Antibody variants against the DRBM domain of A464R

The starting design was an antibody Fv that sat mainly on the strands of its target, the DRBM domain of putative protein A464R from Paramecium bursaria Chlorella virus 1. All structures and changes in binding were computed, with none measured.

Target sequence: NYKDRLLKHTRKVELPRPEFVSVFEKGGANPSFIVDVVINGQKISTGTGKSRKDAEQNASKIALHTMGV

Starting design: VH: QVQLVQSGAEVKKPGASVKVSCKASGYTFTNYNMNWVRQAPRQGLEWMGMIYVDKGVTRYAQKFKDRVTMTRDTSTSTVYMELSSLRSEDTAVYYCARIYYTEDLRALEYWGQGTLVTVSS VL: DIVMTQTPLSLSVTPGQPASISCRSSESFLIFDEFTLLYWYLHKPGQPPQLLIYLASNRASGVPDRFSGSGSGTDFTLKISRVEAEDVGVYYCMQDGRTQNTFGGGTKVEIK

The predicted pose of the binder on its target:
């Protein structure tokens, strides 16, 4: 949801496609994932979660808020 | 145990390029980013940039963005930093470094041994 | 870009006495909800830099408790409660920012 909204917004305003990149990933009993959203070589947001998908959604939510969307 | 082993010292002429390697072991290479930091003689530490190893995305310090390229080879667990159009002020020790977080967000940090690059005419 | 200013440029300290190093950023960089992305490093000659403090106030693994970090906003401090001979070197603050990471200029600590 938030990831799709971010991708749609960046296309609309003609920004480069956001990259979702791993800072830290750990699986197992206590999984932890940290993902940055990078646009045009700049870190827009950082999100965390118990899955890669959750971290990306949270990072996208933060990025949208930072961009006023 | 995490290890970052860098390539050996290099001597270059002004205008040349240098490519320094950093081979990682002891952890899942693609789960982390890798930073490059240098120190010139009698100078402070200077962050040059980083690569997110999973997708090869880079962030470069503005000072270096037109001369630096950072890449990785996941098959060999190796990160590379190439600096072009070398000048005498690029003489420095170049380090790769990785921050590792535990599940409690406590940081452990690992650095390569450093690579001396000397640029002289 | 954020500029990180350290003071003093050097310290000469009698063994066993305290030391205090200041780091000021040109702008507040509280970009993330619960994290202040401010770090302290020690760089000894002949060795790679060593992380001492992360997220402004947390000691890295293996760092003695005589080292402490504090601060928020634009003003940050590293304190050494009792300087020992092994603490000699150059201390750096660093911030992890949106555009790039930035080190301060360094503070050289020597024993008198």
């Amino acid at each position: 949801n938030y990831k799709d909204r971010l991708l749609k917004h960046t296309r609309k305003v003609e920004l480069p496609r956001p990259e979702f990149v791993s800072v830290f990933e750990k699986g197992g009993a206590n999984p932890s994932f940290i993902v940055d959203v990078v646009i045009n070589g700049q870190k827009i947001s950082t999100g965390t979660g118990k899955s890669r998908k959750d971290a990306e959604q949270n990072a996208s939510k933060i990025a949208l808020h930072t961009m006023g969307v | 145990q995490v290890q970052l082993v860098q390539s050996g010292a290099e001597v270059k002429k002004p205008g040349a390029s240098v490519k320094v390697s950093c081979k990682a072991s002891g952890y899942t290479f693609t789960n982390y980013n890798m930073n490059w930091v240098r120190q010139a003689p009698r100078q402070g530490l200077e962050w040059m940039g980083m690569i997110y190893v999973d997708k090869g995305v880079t962030r470069y310090a503005q000072k270096f963005k037109d001369r630096v390229t950072m890449t990785r080879d996941t098959s060999t667990s190796t990160v590379y930093m190439e600096l072009s159009s070398l000048r005498s002020e690029d003489t420095a020790v170049y380090y790769c470094a990785r921050i590792y977080y535990t599940e409690d967000l406590r940081a452990l940090e690992y650095w390569g041994q450093g690579t001396l690059v000397t640029v002289s005419s | 870009d954020i500029v990180m200013t350290q003071t003093p440029l050097s310290l000469s300290v009698t063994p066993g006495q305290p030391a205090s190093i200041s780091c000021r950023s040109s702008e507040s960089f509280l970009i993330f909800d619960e994290f202040t992305l401010l770090y302290w490093y020690l760089h000894k000659p002949g060795q790679p830099p060593q992380l001492l403090i992360y997220l402004a106030s947390n000691r890295a693994s293996g760092v003695p408790d005589r080292f402490s970090g504090s601060g928020s906003g634009t003003d940050f401090t590293l304190k050494i409660s009792r300087v020992e001979a092994e603490d000699v070197g150059v201390y750096y603050c660093m911030q992890d920012g949106r555009t790039q990471n930035t080190f301060g200029g360094g503070t050289k600590v020597e024993i008198k």

Numbering runs sequentially along each chain, and binder residues are marked heavy or light. In CDR-H2, heavy Y52 lay against target V21 and V38 and hydrogen-bonded to target D36, while heavy D54 formed a salt bridge with target R52. Heavy Y32, Y100 and Y101 gathered around target F24, and light D96 paired with target K43. Each round edited the incumbent, the best design so far, and was judged against it.

Round 1 tested Y to N at heavy position 52 with E to L at heavy 103, and predicted binding was weaker than the incumbent's. The tyrosine had touched target V21, D36 and V38, and the glutamate had rested on target K26. Asparagine may be too small to fill the ring's place, but the variant could not be placed reliably, so its contacts were unknown.

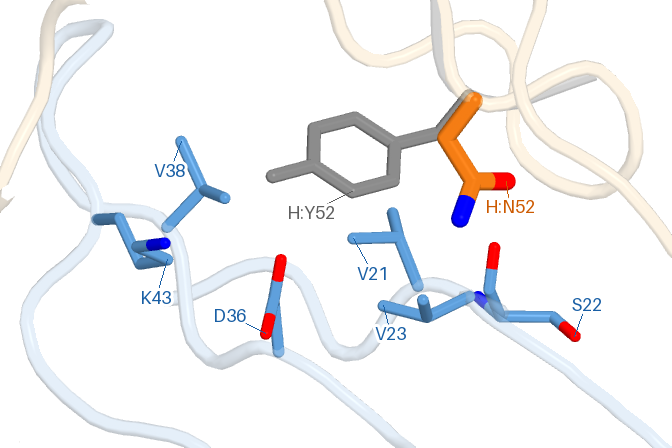
Y to N at heavy 52, overlaid on the earlier pose, with the old side chain gray, the new one orange, and target residues including V21, D36 and V38 blue. In every panel, a dashed line is a polar contact in that particular model; only those that persist from model to model count as bonds in the text.

Round 2's variant, with Y to F at heavy 52 and L to F at light 37, was predicted to bind less tightly than the incumbent. No dependable pose emerged. Phenylalanine keeps the ring but lacks the hydroxyl needed to bond with target D36, a plausible cost. Added bulk at light 37, which had only grazed target K43, could also have contributed.

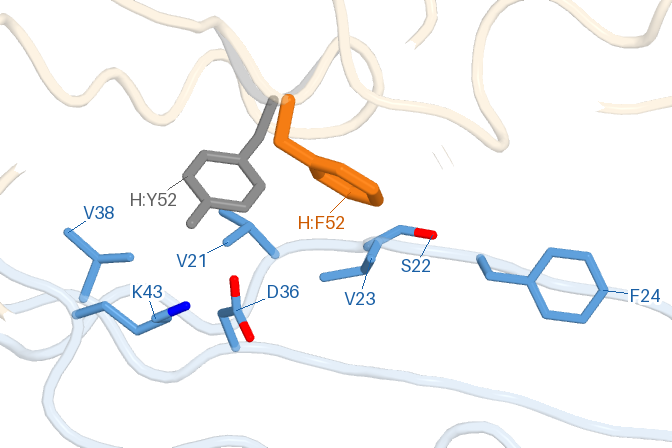
Y to F at heavy 52, overlaid on the earlier pose beside target V21, D36 and V38.

In round 3, Y to F at heavy 52 with R to S at heavy 59 disfavored predicted binding. The arginine had leaned on target V38 and K43, despite sharing the lysine's charge. Any relief from that repulsion was perhaps outweighed by losing its packing or the tyrosine hydroxyl, though the new pose was uncertain.

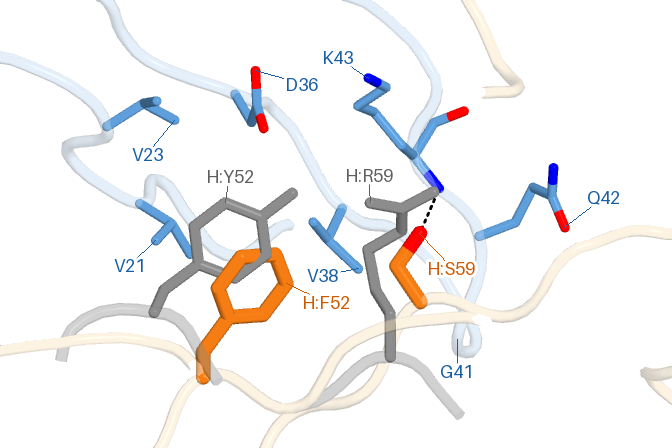
Y to F at heavy 52 and R to S at heavy 59, with target D36, V38 and K43.

Round 4 combined D to Y at heavy 54 with Y to F at heavy 101, and computed affinity came out far behind. The aspartate had engaged target R52 and the backbone of target S22, while heavy Y101 had touched target F24. A bulky neutral ring may have suited the aspartate's polar site poorly, but there was no trustworthy pose to check.

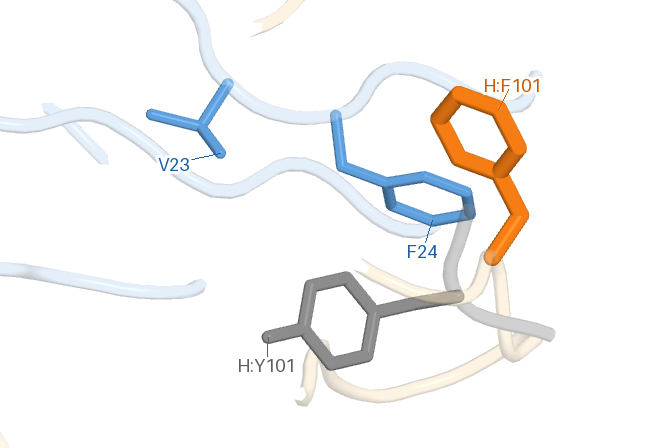
Y to F at heavy 101, with target V23 and F24.

Round 5 assessed Y to G at heavy 101 with T to D at heavy 102, and modelled binding was stronger. Glycine gave up the ring's contact with target F24, but aspartate hydrogen-bonded to target S32, where threonine had made no lasting contact. The flexible glycine may have helped its neighbor reach. Both edits were carried forward.

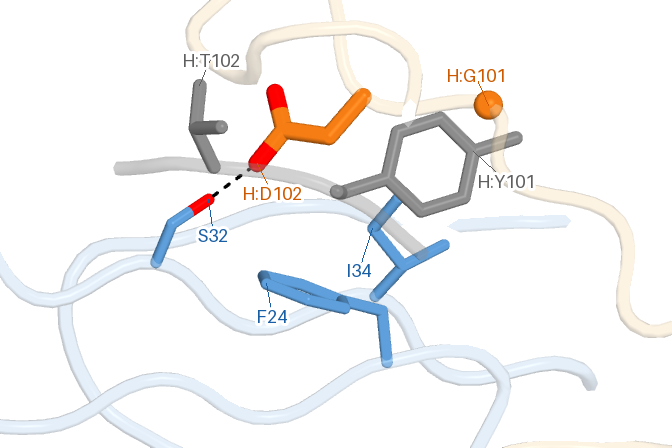
Y to G at heavy 101 and T to D at heavy 102 near target F24, S32 and I34, with the old binder overlaid on the new pose.

With D to E at heavy 54 and F to E at light 32, round 6's variant was expected to bind about as tightly as the incumbent. Heavy 54 traded its hold on target S22 for a salt bridge to target R52, which this incumbent lacked, and light 32 still touched target I62. Heavy N33 gained a bond to the target backbone while heavy N31 lost its grip. The exchanges seemingly cancelled, and neither edit was kept.

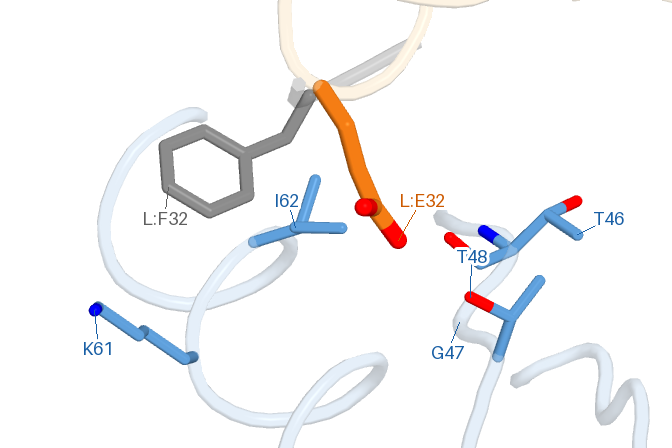
F to E at light 32, with target T48, K61 and I62.

Applied in round 7, Y to W at heavy 52 and F to M at light 32 strongly disfavored modelled binding. Tryptophan is larger than tyrosine and lacks its hydroxyl, so it may have fitted badly among target V21, D36 and V38. Methionine also replaced a ring that had rested on target I62. The pose was too uncertain to show either effect.

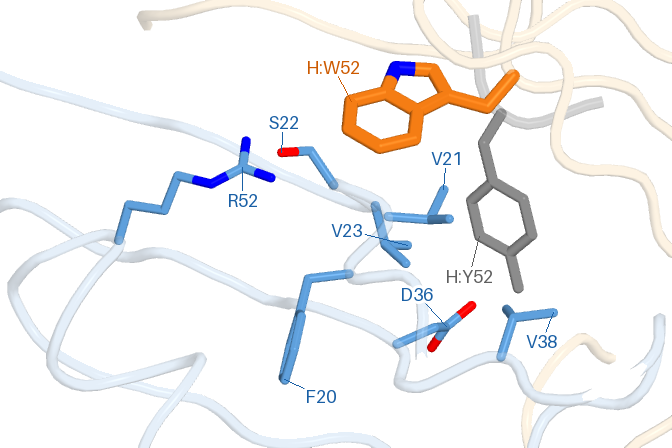
Y to W at heavy 52, with target V21, D36 and V38.

Round 8 brought L to K at heavy 105 and F to N at light 32, and predicted affinity fell behind the incumbent's. Heavy 105 left target F24, and light 32 exchanged packing on target I62 for a hydrogen bond to target T48. The binder shifted, gaining light chain contacts while heavy N31 detached. Polar replacements apparently did not repay the lost hydrophobic packing.

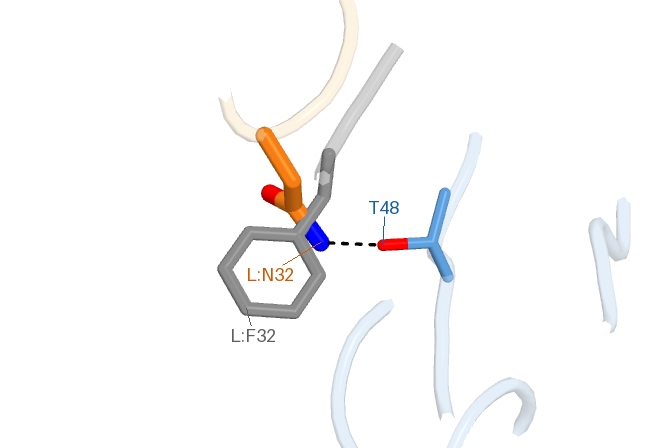
F to N at light 32 near target T48, with the old binder overlaid on the new pose.

Round 9 examined N to A at heavy 33 with G to E at light 97, and computed binding was far stronger. The asparagine had only brushed target S22 and V23, whereas alanine settled against V23 and bonded to it backbone to backbone. Heavy Y52 and R106 also reached that valine, and heavy D102 gained a salt bridge with target K26. Light 97 remained marginal to the interface, so the likelier explanation was that a smaller heavy 33 let the strand approach. Both edits entered the incumbent.

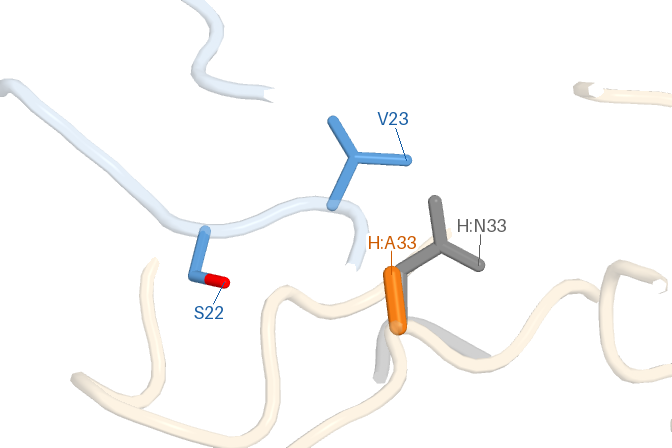
N to A at heavy 33, with target S22 and V23.

The round 10 variant, carrying D to N at heavy 54 and K to P at heavy 55, was predicted to bind far less tightly. Asparagine kept none of the aspartate's contacts with target S22 and R52. Proline lost the lysine's hydrogen bond to the backbone of target F20 and scarcely reached target V21. Its rigid ring may also have distorted the loop.

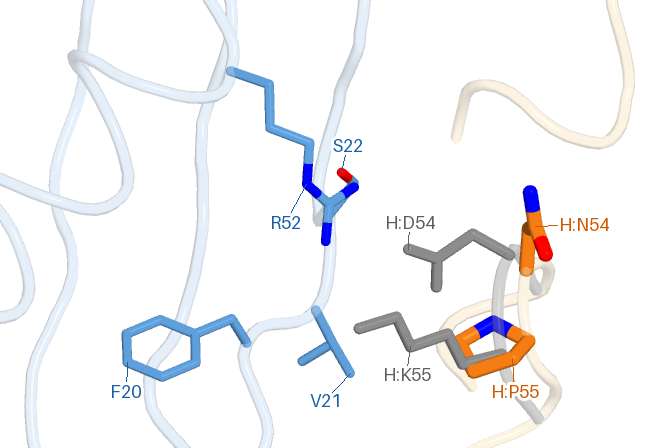
D to N at heavy 54 and K to P at heavy 55, with target F20, V21, S22 and R52.

In round 11, N to S at heavy 31 with R to Y at heavy 106 worked against predicted binding. Serine preserved the backbone pairing with target E25 but no longer packed there. The arginine had lain on target V23 and formed a salt bridge with target D36, while tyrosine found no stable partner. Leaving that acid without its counter-charge was a plausible cost.

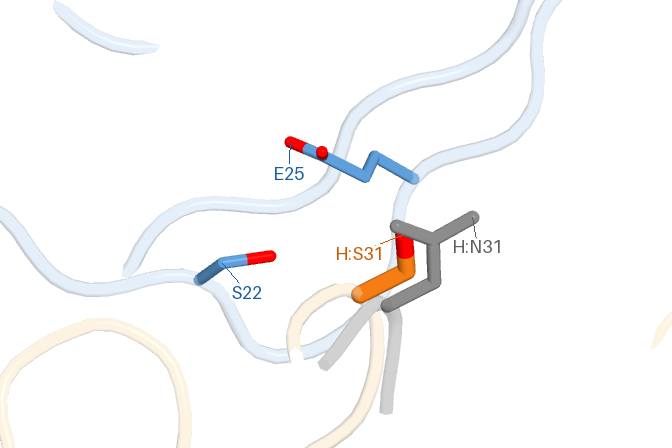
N to S at heavy 31, with target S22 and E25.

Round 12 paired G to R at heavy 56 with F to D at light 32, and modelled affinity trailed by a wide margin. The phenylalanine, by then resting on target H65, gave way to a short acid with no sustained contact. Heavy 56 did not engage the target in either form, so the contacts could not reveal any cost there, although replacing glycine can strain a turn.

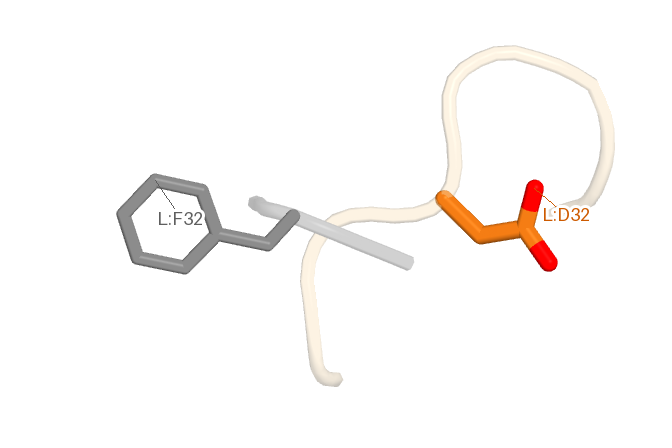
F to D at light 32, with the old binder overlaid on the new pose and no target residue near enough to draw.

Round 13 tested R to T at heavy 106 with L to D at light 37, and predicted binding was much weaker. Threonine lost the contacts with target V23 and D36, probably because it was too short. The new aspartate formed no salt bridge with target K43, which the leucine had lightly touched.

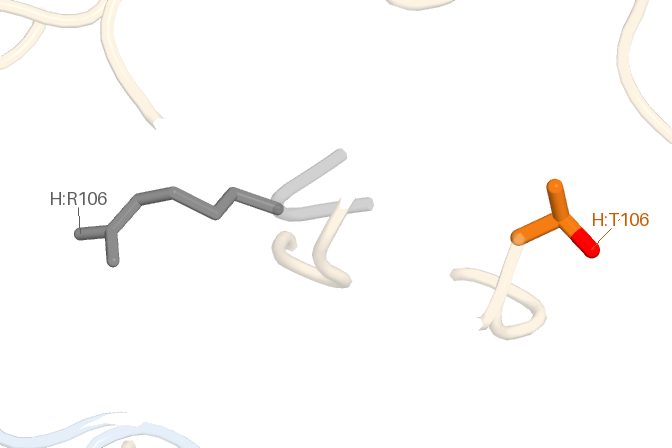
R to T at heavy 106, with the old binder overlaid on the new pose and no target residue within drawing range.

With D to Q at heavy 54 and E to G at light 97, round 14's variant was computed to bind more tightly. Glutamine gave up the contact with target S22 and the salt bridge, instead hydrogen-bonding to target E25 and R52. Its amide can both donate and accept, and its length may explain why it reached where asparagine had not. Light 97, back to its starting glycine, still only skimmed target K43. Both edits were kept.

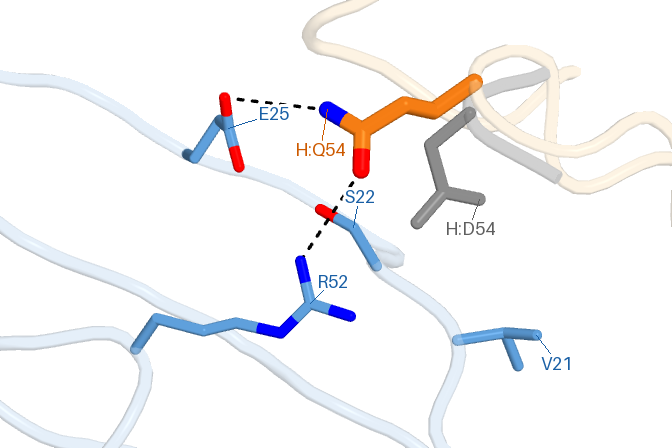
D to Q at heavy 54, with target S22, E25 and R52.

Applied in round 15, Y to L at heavy 32 and R to Y at heavy 106 heavily disfavored predicted binding. The edits removed a ring that had met target F24 and the charge that had paired with target D36. Either loss could have mattered, and no reliable pose was available to distinguish them.

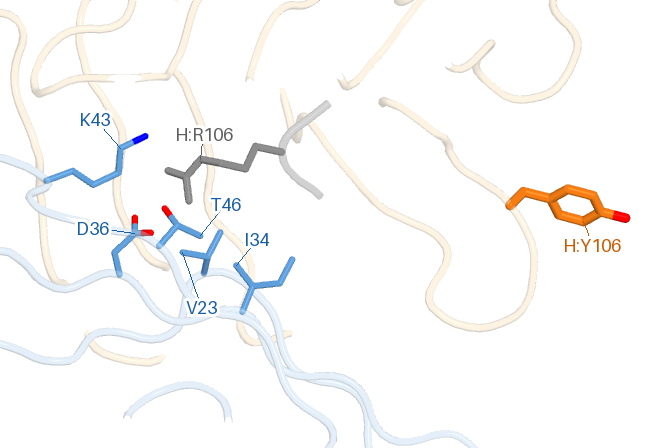
R to Y at heavy 106, overlaid on the earlier pose beside target V23, D36 and K43.

Round 16 joined V to L at heavy 57 with D to I at light 96, and expected affinity came out far behind. The valine had touched target V21, and the aspartate had held target K43 by a salt bridge and a backbone hydrogen bond. Isoleucine cannot complement a lysine's charge, which made it the likelier cause, though the variant's placement was unresolved.

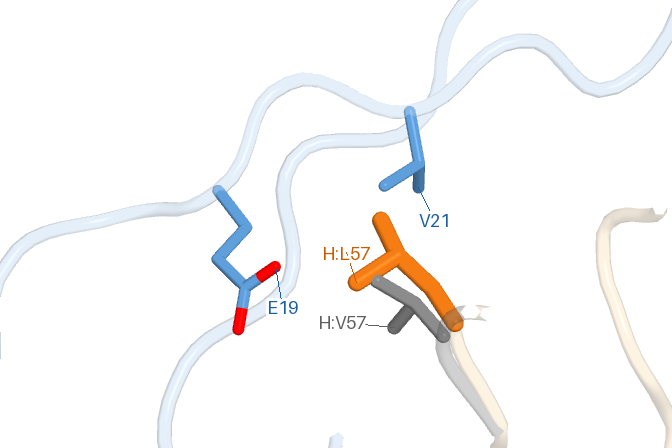
V to L at heavy 57, overlaid on the earlier pose beside target E19 and V21.

Round 17 assessed Y to G at heavy 100 with R to H at heavy 106, and modelled binding was stronger. Histidine stayed on target V23, hydrogen-bonded to target D36 and added packing on target T46. Being mostly neutral, it probably eased the repulsion between arginine and target K43, whose backbone now paired with light T99. Heavy 100 only grazed target F24 before and after. Both edits were retained.

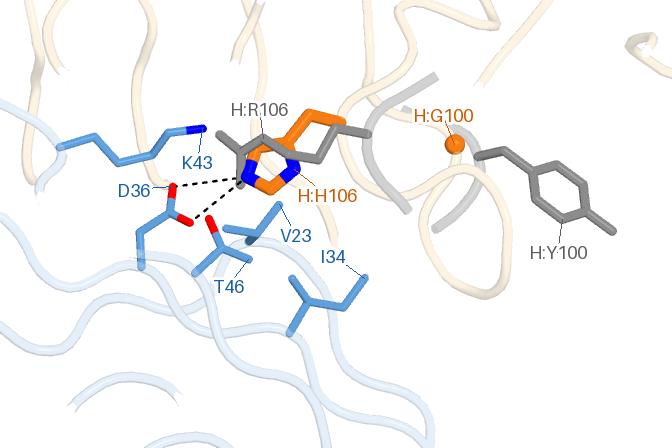
R to H at heavy 106 and Y to G at heavy 100, with target V23, D36, K43 and T46.

The round 17 variant was the best overall, with a confidently modelled interface and predicted binding far stronger than the start's. It differed from the start by heavy A33, Q54, G100, G101, D102 and H106, and its light chain was the original one.

Final design: VH: QVQLVQSGAEVKKPGASVKVSCKASGYTFTNYAMNWVRQAPRQGLEWMGMIYVQKGVTRYAQKFKDRVTMTRDTSTSTVYMELSSLRSEDTAVYYCARIGGDEDLHALEYWGQGTLVTVSS VL: DIVMTQTPLSLSVTPGQPASISCRSSESFLIFDEFTLLYWYLHKPGQPPQLLIYLASNRASGVPDRFSGSGSGTDFTLKISRVEAEDVGVYYCMQDGRTQNTFGGGTKVEIK

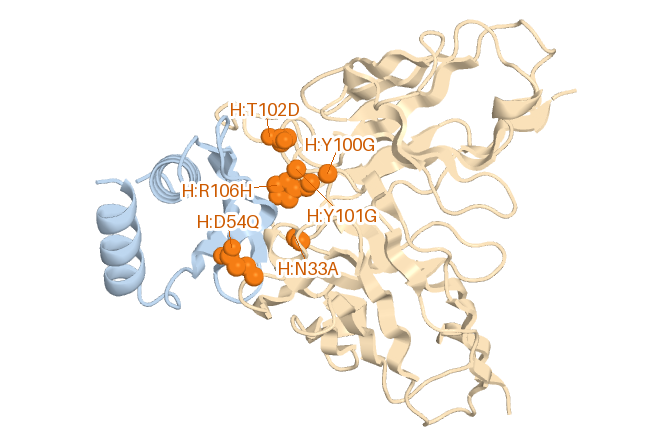
The final complex, with the target pale blue, the binder pale orange and side chains that differ from the start as orange spheres.

The predictions favored a binder lying close along the target strand from V21 to E25, although paired edits left each residue's share an inference. That meant a small side chain at heavy 33 against target V23, and tyrosine at heavy 52 to cover the target's valines and bond to its D36. Heavy 106 did best as histidine, reaching target V23 and D36 without a full positive charge beside target K43. The preferred polar partners were a long amide at heavy 54 for target E25 and R52, an acid at heavy 102 for target K26 and S32, and an acid at light 96 for target K43. Heavy Y32, heavy L105 and light F32 supplied packing, while glycine sufficed at heavy 100 and 101.

The predictions argued against asparagine, phenylalanine or tryptophan at heavy 52, tyrosine or threonine at heavy 106, and tyrosine or asparagine at heavy 54. Variants with proline at heavy 55, arginine at heavy 56, lysine at heavy 105 or isoleucine at light 96 also fell behind, and none that replaced light F32 came out ahead.